The target was the bacterial transcriptional antiterminator Rof.

Target sequence: MVKEADGYQPIDCALHDELLARATLRRPVELSYLDEANEERTVRGRIVDVFARDRAEYLRLEGGLEVRLDKLTRLDGEKVR

Starting binder sequence: SSRRAERAARYKALVEKALGDDPELSSKVTDFMLRAMKKEASPEEFERLLSQVSDPDTKRKLIRTHWQVLKGQ

All structures were modeled, and every effect on binding is a prediction drawn from them rather than a measurement.

The first mutant carried Leu19Phe and was predicted to bind the target less readily. Leu19, in the binder's first helix, had no steady contact with Rof, and the mutant could not be placed reliably on the target. The contacts offered no explanation, and the starting design remained the parent sequence.

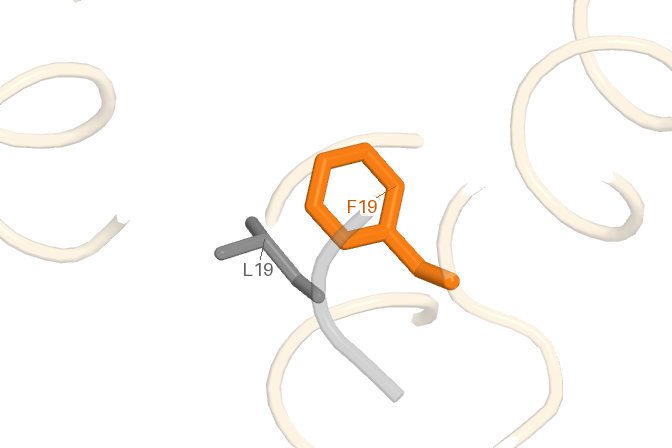
Leu19Phe, with no target residue near enough to draw; close-ups show old side chains in gray, new ones in orange and target residues in blue. These views use one predicted model apiece and draw its polar contacts as dashes; the description keeps to bonds found in a majority of the models.

For Leu70Tyr, the predicted effect on binding was strongly unfavorable. Leu70, in the fourth helix, had packed against Thr24 of the target, whereas the mutant had no dependable binding pose. The longer, more rigid tyrosine may not have fitted the same space, and it was discarded.

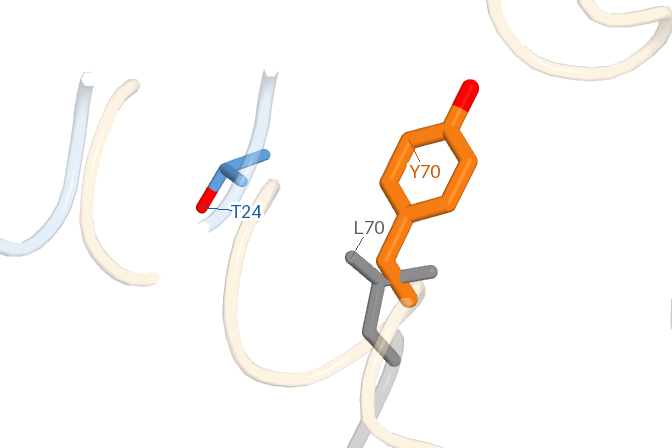
Leu70Tyr beside target Thr24.

Our calculations indicated that Glu47Ser and Ile63Val together favored complex formation. In the third helix, Glu47 had formed a salt bridge with target Arg27, whereas serine only grazed target Leu25. In the fourth, valine preserved the hydrophobic packing of Ile63 against target Leu20 and Ala21. Binder Phe46 also gained contact with target Thr24, perhaps because smaller side chains let the surfaces settle differently. Neither substitution could be credited alone, but the salt bridge appeared dispensable. This mutant became the parent sequence.

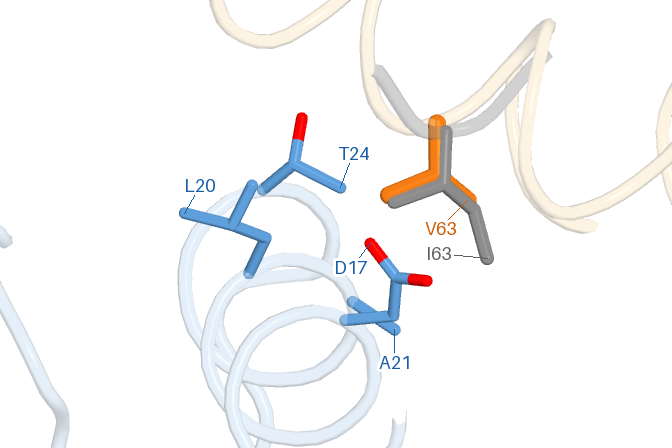
Ile63Val among target Asp17, Leu20, Ala21 and Thr24.

With Ser47Phe, Val63His and Trp67Asn, the binder was expected to bind far less readily, and no convincing complex emerged. Trp67 had spanned target Leu20, Ala23, Thr24, Asp49 and Val50, bridging a helix and a strand. A small, polar asparagine was unlikely to cover that surface, although histidine against target Leu20 and Ala21, or phenylalanine near target Leu25, might also have contributed. None was kept.

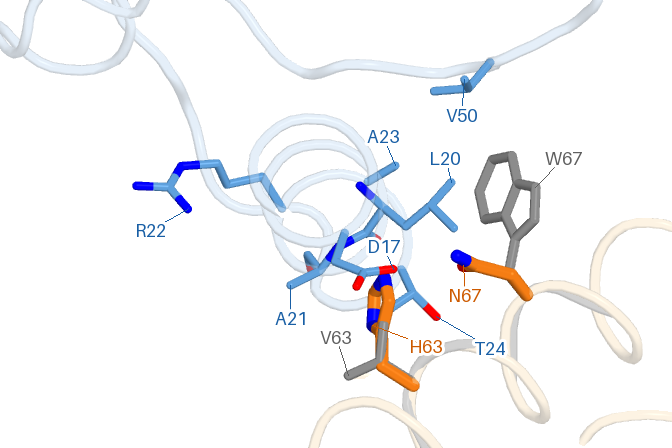
Trp67Asn and Val63His laid onto the parent's pose, near target residues including Leu20, Ala21, Thr24 and Val50.

Ala18Leu had an unfavorable predicted effect and was dropped. Neither residue at this first-helix position touched the target consistently, but binder Phe46 lost its packing against target Leu25. The added bulk may have acted indirectly through the binder's fold.

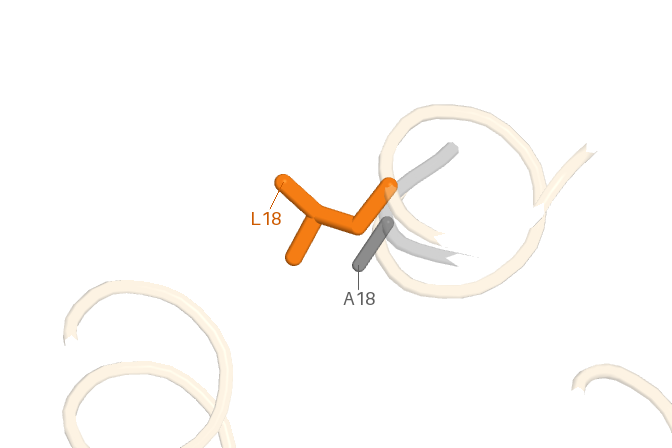
Ala18Leu, with no target residue within drawing range.

The calculations indicated that Pro43Leu, Arg60Ser and Lys71Trp strongly disfavored complex formation. Pro43 had rested on target Leu25 and Arg26, Arg60 had lain against target Asp17, and Lys71 had formed a salt bridge with target Asp49. The mutant's placement was uncertain. Removing positive charges beside both aspartates was a plausible cause, though inseparable from the loss of proline, and the parent sequence stood.

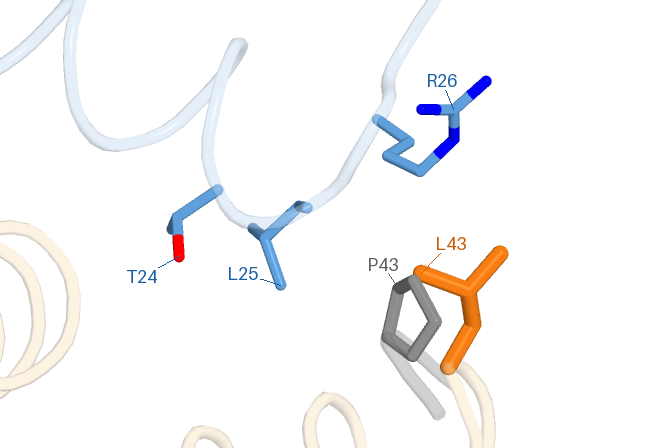
Pro43Leu laid onto the parent's pose, beside target Thr24, Leu25 and Arg26.

The mutant bearing Ser47Arg, Arg60Lys, Arg64Met and Lys71Arg was predicted to bind much less readily, lacked a reliable pose and was set aside. Binder positions 60 and 71 stayed positive, but methionine could not reproduce the salt bridge from Arg64 to target Asp17. Arginine at position 47 also brought a positive charge to a site that had once paired with target Arg27. Either change could have been costly, though neither was tested alone.

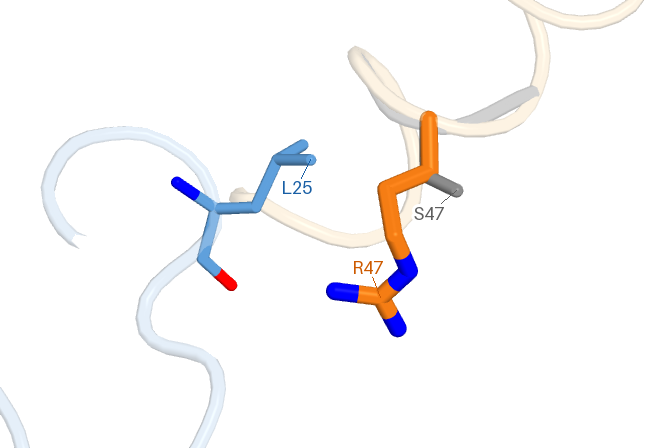
Ser47Arg laid onto the parent's pose, next to target Leu25.

The modeled effect of His66Tyr was favorable for binding. In the parent sequence, this fourth-helix histidine had both packed against target Thr24 and hydrogen-bonded to it. Tyrosine kept only the packing, and binder Phe46 lost its own contact with that threonine. The larger ring may have covered the surface well enough to outweigh these losses, although the contacts alone did not account for the gain. Tyr66 was carried forward.

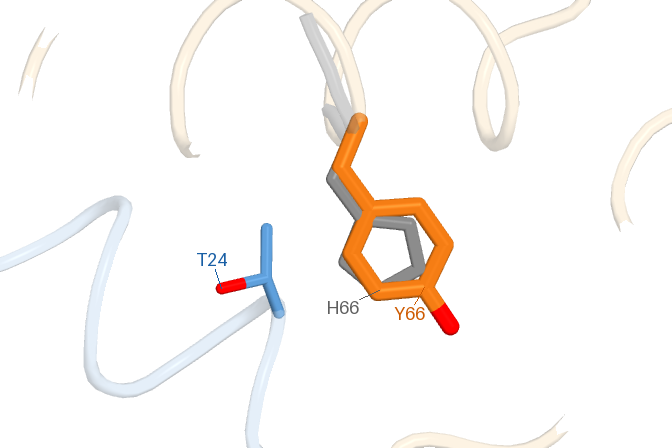
His66Tyr beside target Thr24.

According to the calculations, Ser26Val, Arg48Glu, Val53Ile and Thr65Ile jointly favored complex formation. They lay in the binder's second helix, third helix, following loop and fourth helix, respectively, and none made steady contact with Rof before or after. Better internal packing or a more suitable overall charge was conceivable, but the interface revealed no cause. All four entered the parent sequence.

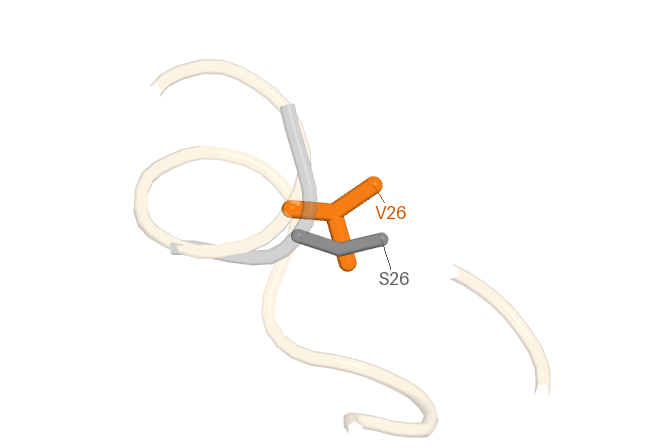
Ser26Val, with no target residue close enough to show.

With Lys61Gln, the binder was predicted to bind about as before. Although it lay in the fourth helix next to Arg60, neither lysine nor glutamine engaged the target steadily, which suggested that this charge mattered little. The lysine was retained.

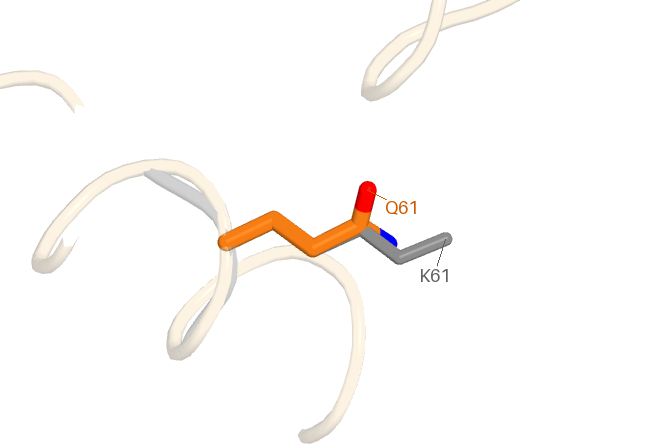
Lys61Gln, with no target residue near enough to appear.

For Phe46Gln, the computed effect on binding was strongly unfavorable. The phenylalanine in the third helix had packed against target Leu25. Glutamine kept that contact and also packed against and hydrogen-bonded to target Thr24. The added contacts were evidently no compensation, probably because a polar amide was a poorer partner for leucine than an aromatic ring, which may also have supported the binder's fold. Phe46 stayed.

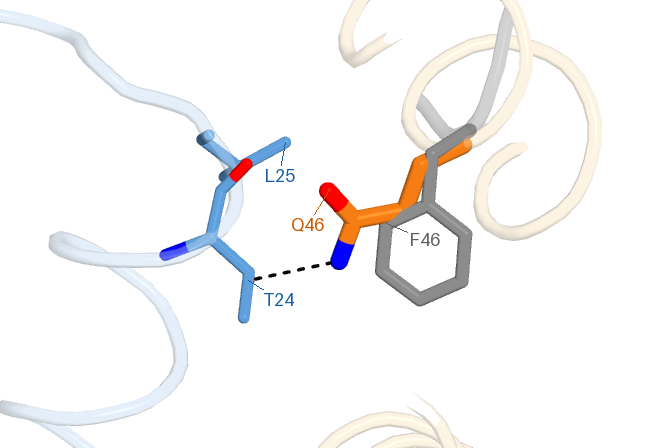
Phe46Gln beside target Thr24 and Leu25.

Our calculations indicated that the binder substitutions Leu25Lys, Pro43Glu, Ser47Glu and Val63Leu greatly disfavored complex formation, leaving no credible pose. The binder's Leu25, in its second helix, had no steady target contact, so lysine there might have disturbed the fold. Glutamate replaced the proline lying on the target's Leu25 and Arg26, and leucine altered the shape facing target Leu20 and Ala21. Glu47 had been compatible with a modeled complex in the starting design and seemed a less likely sole cause. The set was rejected.

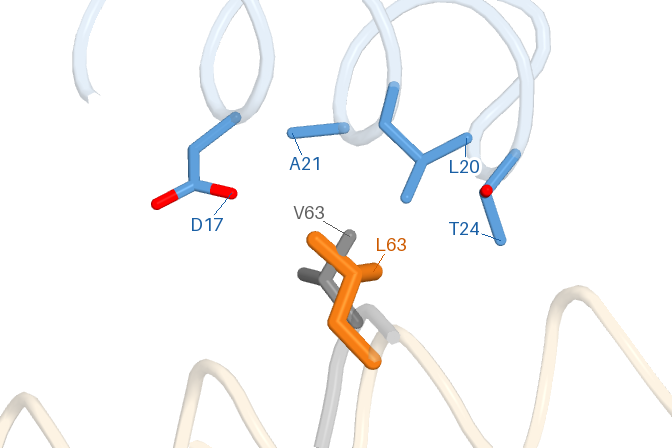
Val63Leu among target Asp17, Leu20, Ala21 and Thr24.

Carrying Val29Ala, Leu34Ala and Gln52Glu, the binder was expected to bind more readily. The alanines lay in the second helix and the glutamate in the third, and none of these positions contacted Rof steadily in either form. Binder Phe46 nevertheless regained its packing against target Thr24, possibly through a small adjustment of the helices. That contact had come and gone in earlier improvements, so it was an incomplete explanation. The mutant became the parent sequence.

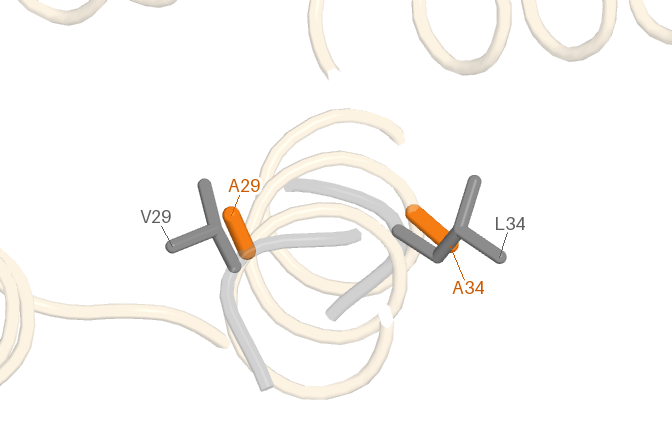
Val29Ala and Leu34Ala, with no target residue in drawing range.

For Phe46Leu, Ser47Asp, Arg64Tyr and Tyr66Leu together, the predicted effect was highly unfavorable, and the binding pose was unresolved. The mutant removed the aromatic rings that had packed against target Thr24, gave up the salt bridge to target Asp17, and introduced a charge near target Leu25. These changes could not be weighed separately, and none was adopted.

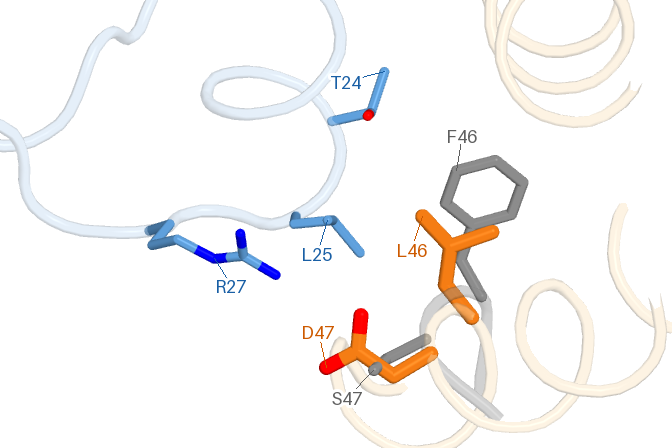
Phe46Leu and Ser47Asp laid onto the parent's pose, near target Thr24, Leu25 and Arg27.

The calculations indicated that Ala18Leu, Leu19Phe and Thr30Ser were together roughly neutral toward complex formation. These positions in the first and second helices made no steady target contact before or after. The first two substitutions had each been unfavorable alone in earlier parents, so their effects appeared to depend on the surrounding sequence. The parent sequence was left unchanged.

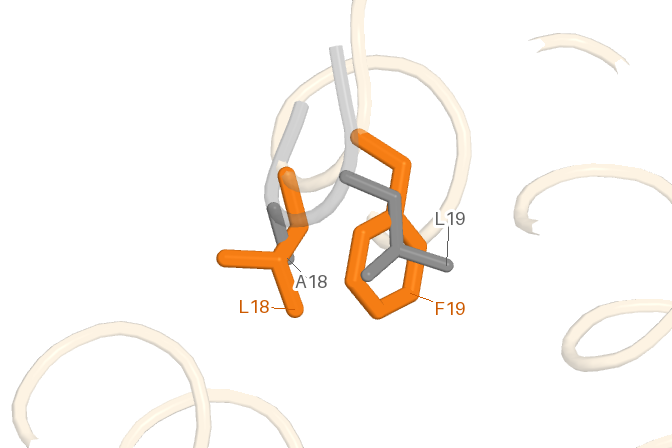
Ala18Leu and Leu19Phe, with no target residue close enough to draw.

With Pro43Tyr, Trp67Leu and Lys71Asn, the binder was predicted to bind far less readily and could not be positioned with confidence. Tyrosine put a bulky ring where proline had met target Leu25 and Arg26. Leucine was hydrophobic but probably too small to match the tryptophan's reach from target Leu20 to Val50, and asparagine lacked the charge to pair with target Asp49. The individual contributions remained unknown, and all three were discarded.

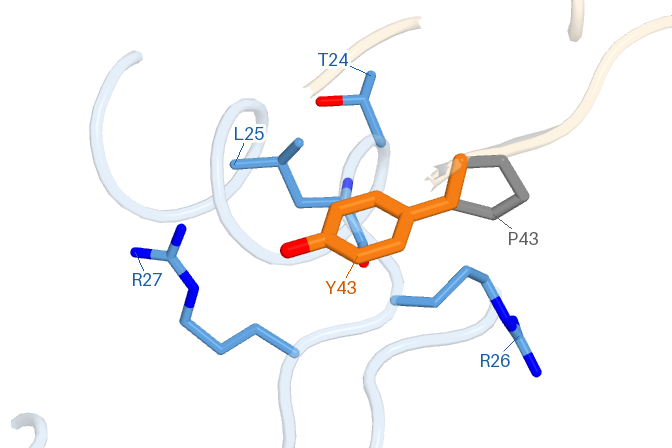
Pro43Tyr laid onto the parent's pose, beside target Thr24, Leu25, Arg26 and Arg27.

The best design overall was therefore the mutant that introduced Val29Ala, Leu34Ala and Gln52Glu, which also inherited Ser26Val, Glu47Ser, Arg48Glu, Val53Ile, Ile63Val, Thr65Ile and His66Tyr. It was predicted to bind far better than the starting design, with a confidently modeled interface.

Final binder sequence: SSRRAERAARYKALVEKALGDDPELVSKATDFMARAMKKEASPEEFSELLSEISDPDTKRKLVRIYWQVLKGQ

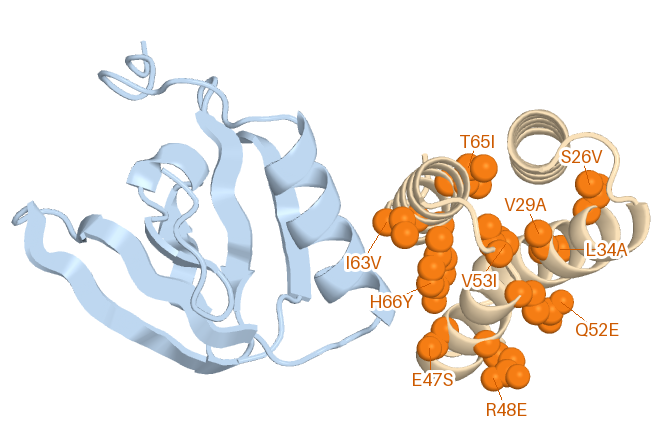
The final complex, with the target in pale blue, the binder in pale orange and side chains that differ from the start as orange spheres.

The predictions favored a binder whose third and fourth helices covered the largely nonpolar Rof surface from Leu20 to Leu25. On the binder, this meant aromatic Phe46 against target Thr24 and Leu25, aromatic Tyr66 against target Thr24, and broad Trp67 reaching across to target Val50. Compact Pro43 met target Leu25 and Arg26, and Val63 met target Leu20 and Ala21. Positive side chains complemented the acidic edges, with Arg60 and Arg64 at target Asp17 and Lys71 at target Asp49, while a small serine sufficed at position 47.

The clearest substitutions to avoid were glutamine at binder position 46 and tyrosine in place of Leu70. Replacing Pro43, Arg60, Arg64, Trp67 or Lys71 always accompanied a large predicted loss, though only in combined mutants. The predictions favored preserving these residues, valuing nonpolar fit above an extra hydrogen bond to target Thr24, and seeking further gains in the supporting scaffold.